# Exploring a minibinder's interface with a NIL domain-containing protein

The target is a NIL domain-containing protein.

Target sequence: MRYEIRVEGHLSEALIEVFPELDHVTVPGQTLLFGYVVDEAHLYGLLARCQSLGLRILEMRQVPE

Starting binder sequence: SISENIARFVDIGKKFKIIAEGDKDDPEFTVEVFRVDENGNETLALKAGGYTKEEIIEAAKKVDFTPSDLKIIENQIDIAISRVELLLQ

All structures and changes in binding described here come from computation, and none has been measured.

## The opening loop, the first strand and the second helix

The first step applies I6V+A7E+R8M+L87I to the starting design, our initial parent. Binder I6 makes a backbone hydrogen bond to target R56, A7 grazes target I57 and L58, and helix residue L87 rests on target I57 and M60. Binder R8 pairs its backbone with target L58 and M60 and forms a salt bridge with target E59.

The variant is predicted to bind far less strongly than the parent, and it cannot be placed reliably on the target. Losing the salt bridge may contribute, but the four mutations cannot be separated.

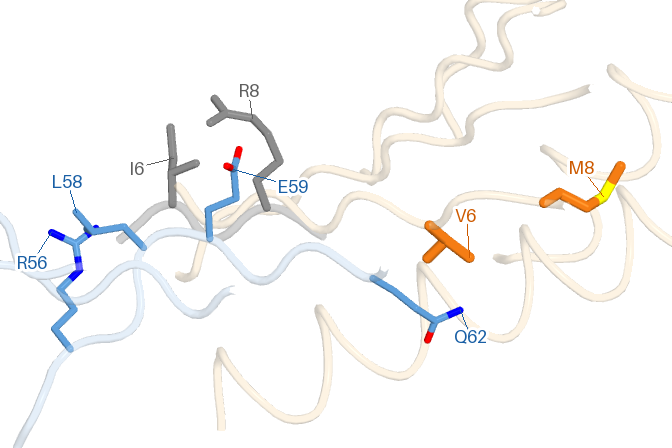
R8M and I6V overlaid on the parent's pose, with old side chains gray, new ones orange and target R56, L58, E59 and Q62 blue. Only one of the repeated predictions is pictured each time, with dashes for its possible hydrogen bonds; the text goes by what most predictions agree on, which may be fewer bonds.

E4K reverses the charge of a loop residue whose backbone hydrogen-bonds to target R56. Compared with the parent, the predicted outcome is a wash, so the parent stays. K4 makes the same bond, which plausibly depends little on the side chain.

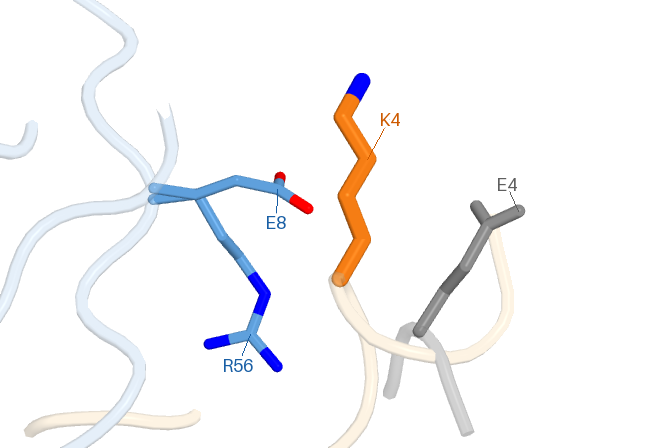
E4K beside target E8 and R56.

I6L+R8Y+L87K alters the loop contact with target R56, the salt bridge to target E59 and the packing against target I57 and M60. Computed affinity decreases sharply, and no dependable pose emerges. Tyrosine cannot replace arginine's charge, and lysine would bring a charge onto a nonpolar patch. Either could be costly.

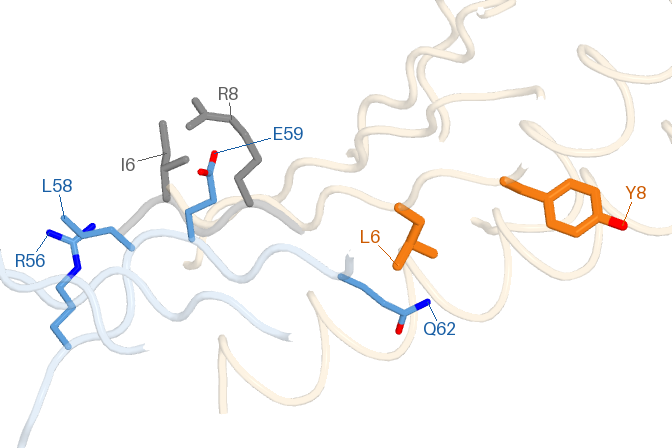
R8Y and I6L overlaid on the parent's pose, near target R56, L58, E59 and Q62.

Next comes N5D+F9V+R83L. Binder N5 brushes target R56, F9 lies against target M60 and Q62, and helix residue R83 forms a salt bridge with target E40 while leaning on target L43. Predicted binding deteriorates greatly versus the parent. The new contacts are uncertain, but valine would cover less surface than phenylalanine, and leucine cannot form a salt bridge.

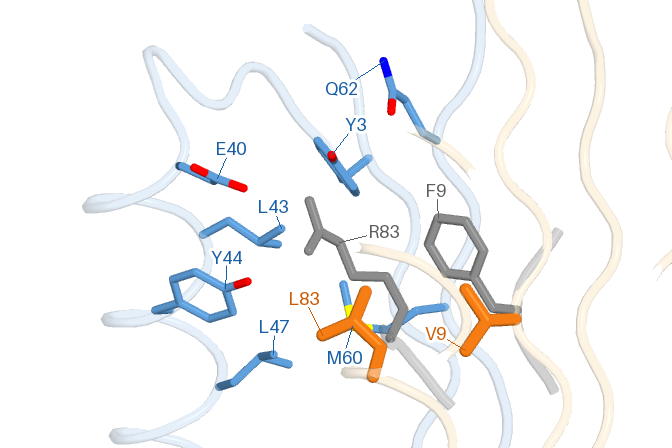
R83L and F9V with target Y3, E40, L43, Y44, L47, M60 and Q62.

L86F enlarges a helix residue that sits against target Y44. Given this mutation alone, the binder is expected to bind far worse. With no trustworthy pose, the reason is an inference: a rigid ring may not fit against the target helix where leucine does.

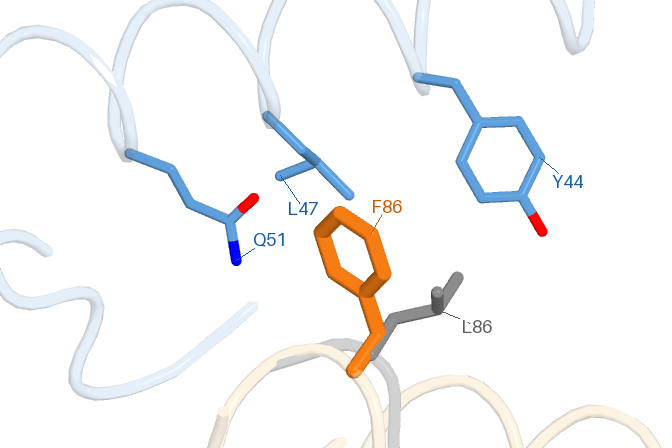
L86F facing target Y44, L47 and Q51.

Consider N5T+A7G+R8K+L86F, which changes the light contacts with target R56, I57 and L58, the partner of target E59 and the residue against target Y44. It greatly worsens modelled binding and leaves the pose unresolved. L86F was damaging alone and may suffice to explain this, so we learn little about the other mutations.

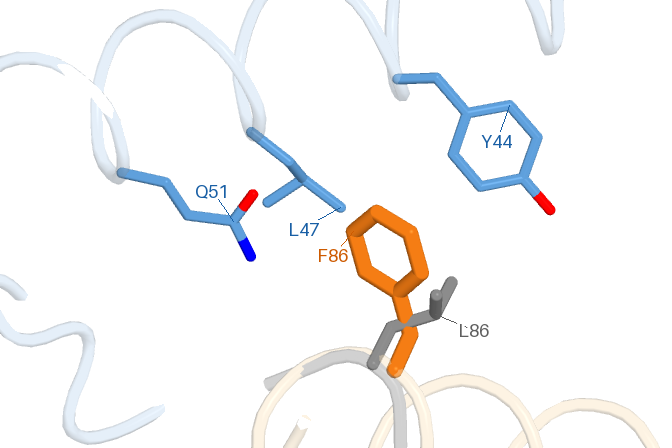
L86F overlaid on the parent's pose, near target Y44, L47 and Q51.

## Charged positions opposite target E40 and R61

K17E+R83L+L86M replaces a second-strand lysine close to the similarly charged target R61, along with the helix residues touching target E40, L43 and Y44. The variant is predicted to bind less strongly than the parent.

E17 finds no lasting partner, M86 still rests on target Y44, and L83 only skims target L43, Y44 and L47. The lost salt bridge probably outweighs any relief from charge repulsion, although no mutation is isolated here.

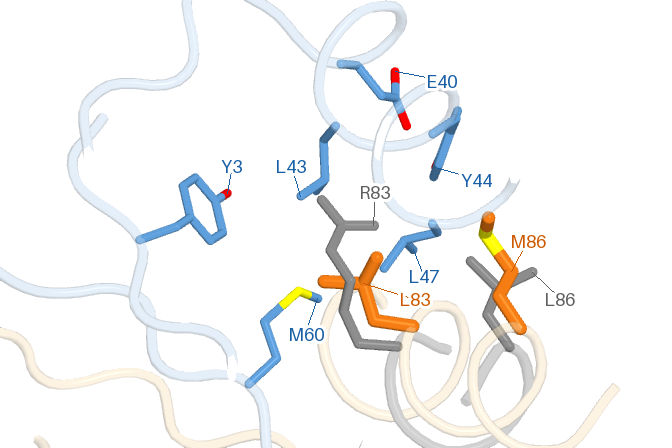
R83L and L86M with target Y3, E40, L43, Y44, L47 and M60.

S3V+K17Y+R83A changes a loop serine whose backbone bonds to target R56, and removes the positive charges near target R61 and E40. The computed outcome against the parent is a large loss, with no credible placement of the binder. One likely factor is that alanine offers neither arginine's charge nor its reach.

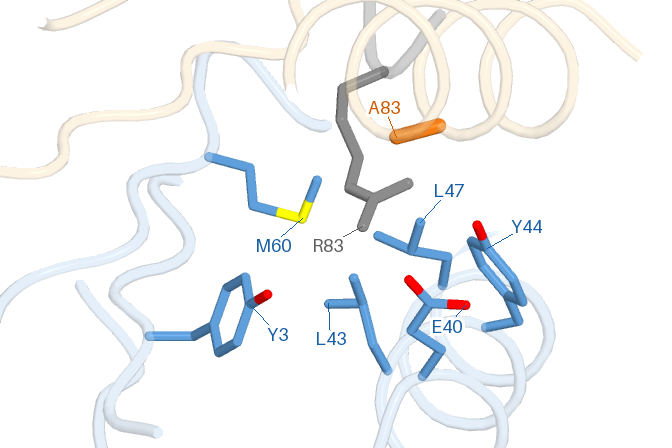
R83A among target residues including E40, L43 and M60.

F9H+V10L+R83F+Q89V spans strand and helix. Binder F9 covers target M60 and Q62, while V10 pairs with their backbones and nestles against target E59 and R61. Binder R83 engages target E40, and Q89 just reaches target Q51. Predicted affinity falls steeply, and the complex is poorly defined. Disturbed strand packing and the missing salt bridge are both plausible causes.

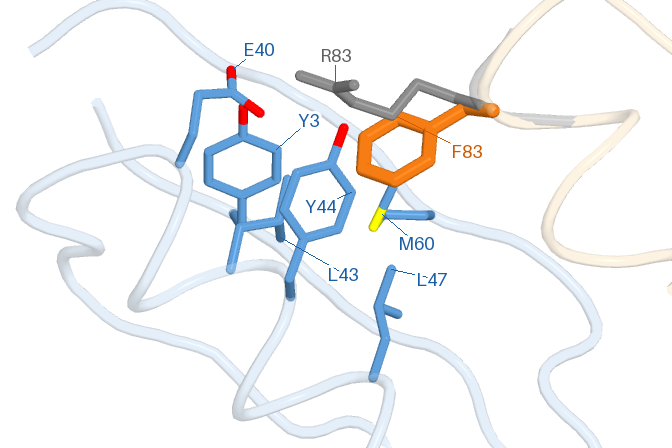
R83F overlaid on the parent's pose, near target residues including E40, L43 and Y44.

## The entry to the first strand

A7V enlarges a strand residue in glancing contact with target I57 and L58. Predicted binding improves over the parent, and this variant becomes the new parent.

V7 touches the same residues just as lightly, so the contacts do not explain the gain. Valine branches close to the backbone and generally favors strand conformations, which may steady the segment that pairs with the target.

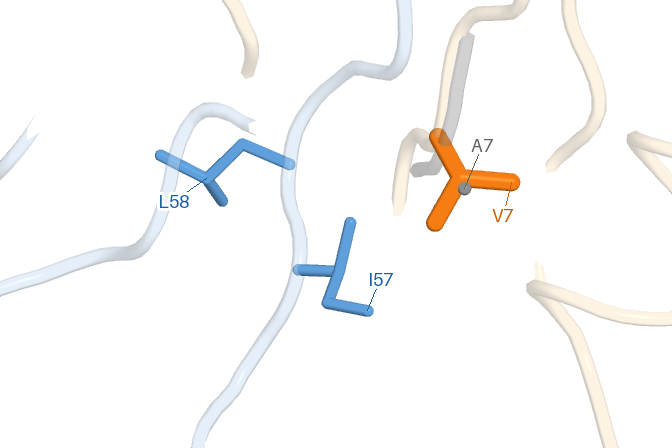
A7V beside target I57 and L58.

In I6P+E38K+T43V+K53R, only I6 starts with any regular contact, by now a faint one with target R56 and L58. Given these four mutations, the binder is expected to bind better, and all are carried forward with A7V.

P6 keeps the faint contacts, the other three gain no steady partner, and binder D11 loses a hydrogen bond to target Q62. The contacts thus offer no explanation. Proline might stiffen the loop, but it cannot be credited apart from the rest.

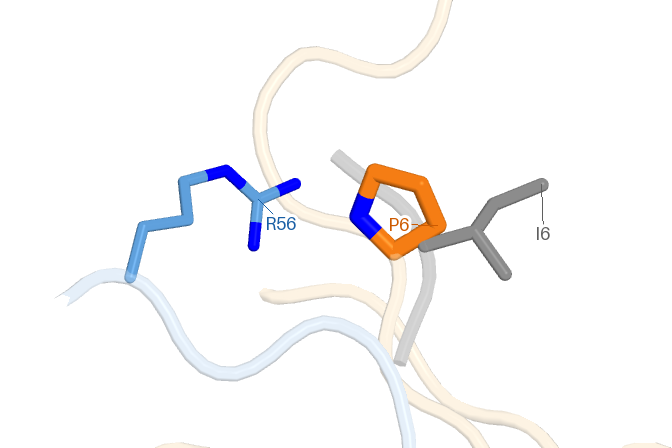
I6P beside target R56.

## The helix face and its surroundings

Consider N5I+P6T+R83Q+L86E. In the new parent, N5 lies against target R56, P6 grazes target R56 and L58, R83 engages target E40 and L43, and L86 covers target Y44 and L47. The combination severely worsens predicted binding, and no reliable pose is found. Glutamine lacks the charge for a salt bridge, while glutamate probably suits the largely nonpolar patch poorly.

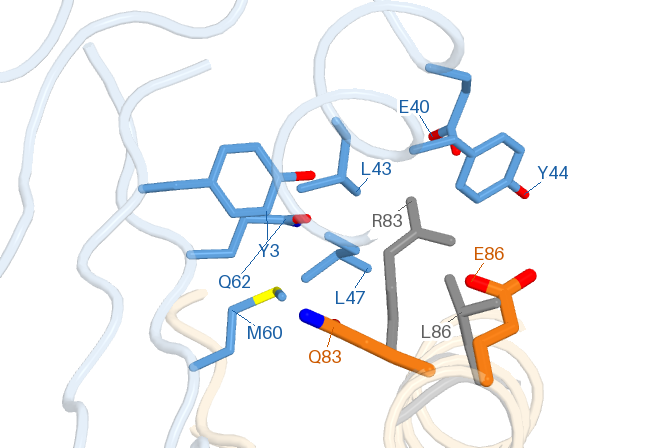
R83Q and L86E overlaid on the parent's pose, near target residues including E40, L43, Y44 and L47.

R83K swaps the arginine touching target E40 and L43 for another long, positive residue. The variant is predicted to bind about as strongly as the parent and is not kept. K83 preserves both contacts and adds packing against target M60. This suggests that either residue can supply a charged tip on a nonpolar stem, and that an extra contact need not bring a gain.

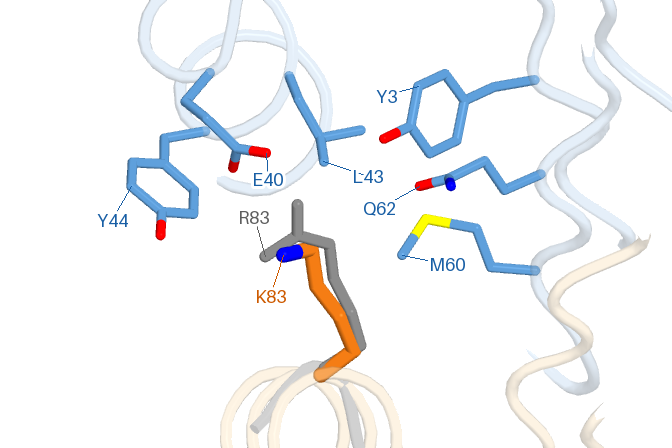
R83K with target Y3, E40, L43, Y44, M60 and Q62.

Y51K changes a binder loop residue that has no persistent contact with the target. The computed outcome is essentially a tie, and the parent stays. K51 also lacks a partner, which likely explains the tolerance. The hydrogen bond from binder D11 to target Q62 returns without evident benefit.

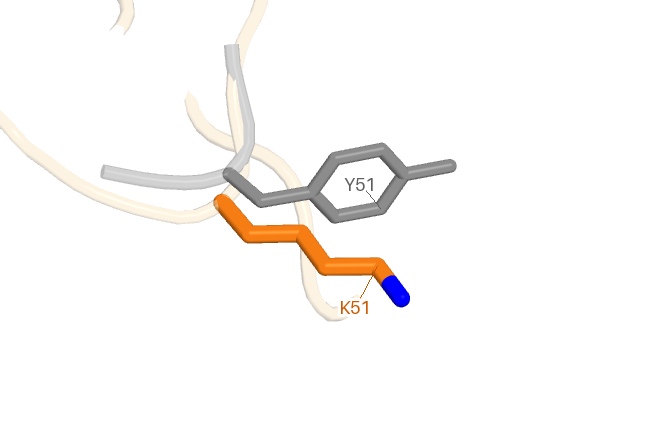
Y51K, with no target residue near enough to draw.

## Along the paired strand, the helix and the loop

V10W+I12W+R83F puts large aromatic rings at three contact sites. Binder V10 pairs with the backbone of target M60 and Q62, I12 also pairs with target Q62, and R83 holds the salt bridge to target E40. Modelled affinity drops far below the parent's, and the binder's position is uncertain. The tryptophans may crowd the paired strands apart, while phenylalanine gives up the charge.

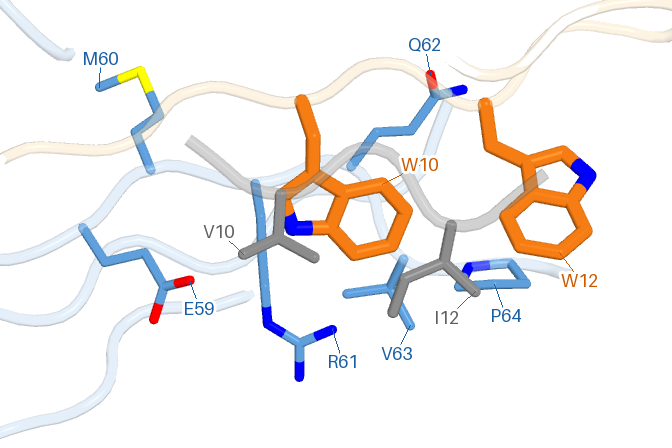
V10W and I12W along target E59 through P64.

E4K+I72F+R83K changes a loop residue now only brushing target R56, a helix residue with no regular target contact, and the arginine at target E40 and L43. Predicted binding improves over the parent, and all three mutations are kept.

K4 still brushes target R56, F72 gains no steady contact, and K83 retains the salt bridge while touching target L43 and M60. E4K and R83K were each neutral alone, though E4K was tested on an earlier parent. An indirect effect of I72F and a joint effect are both possible, and the contacts cannot distinguish them.

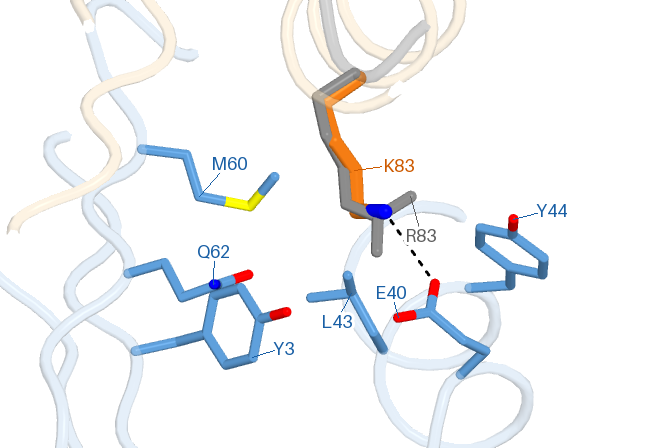
R83K amid target Y3, E40, L43, Y44, M60 and Q62.

P6V replaces the loop proline, which in this parent lightly meets target L58. With this mutation the binder is expected to bind worse, so proline stays. V6 grazes both target R56 and L58, making lost contact an unlikely cause. This single change suggests that proline helps by restricting the shape of the loop.

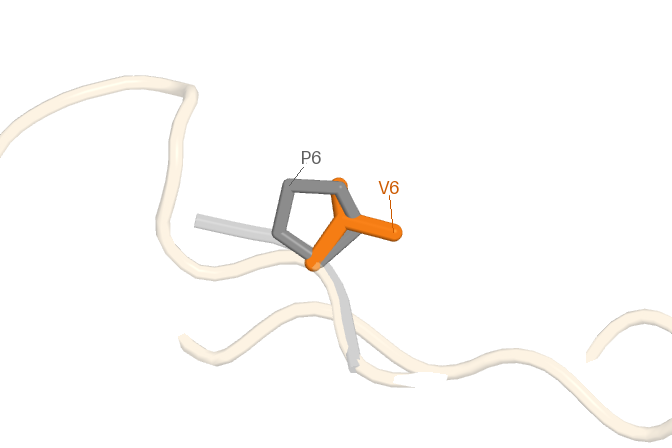
P6V, with no target residue close enough to appear.

## The resulting interface

The best design carries E4K+I6P+A7V+E38K+T43V+K53R+I72F+R83K. It is predicted to bind far better than the starting design, and its interface is modelled with confidence.

Final binder sequence: SISKNPVRFVDIGKKFKIIAEGDKDDPEFTVEVFRVDKNGNEVLALKAGGYTREEIIEAAKKVDFTPSDLKFIENQIDIAISKVELLLQ

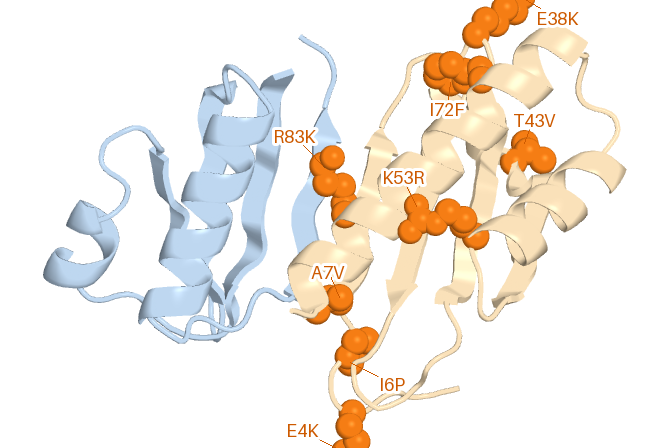
The whole final complex, with the target pale blue, the binder pale orange and side chains that differ from the start as orange spheres.

The predictions favor a binder strand whose positions 8, 10 and 12 pair with the backbone of target L58, M60 and Q62. Binder R8 supplies a positive charge for target E59, F9 lays a ring over target M60 and Q62, and the branched V10 and I12 fit against target E59, R61 and P64. These positions were only mutated in combinations, so their individual needs remain inferred.

On the binder helix, the predictions favor lysine or arginine at position 83 opposite target E40, and leucines at 86 and 87 over target Y44, L47, I57 and M60. At the edge of the interface, they favor proline at binder position 6 and valine at 7, probably for backbone shape.

They argue against phenylalanine at binder position 86. With less certainty, because other mutations came along each time, they also argue against removing the positive charge at 83, placing charges at 86 or 87, and putting tryptophans at 10 and 12.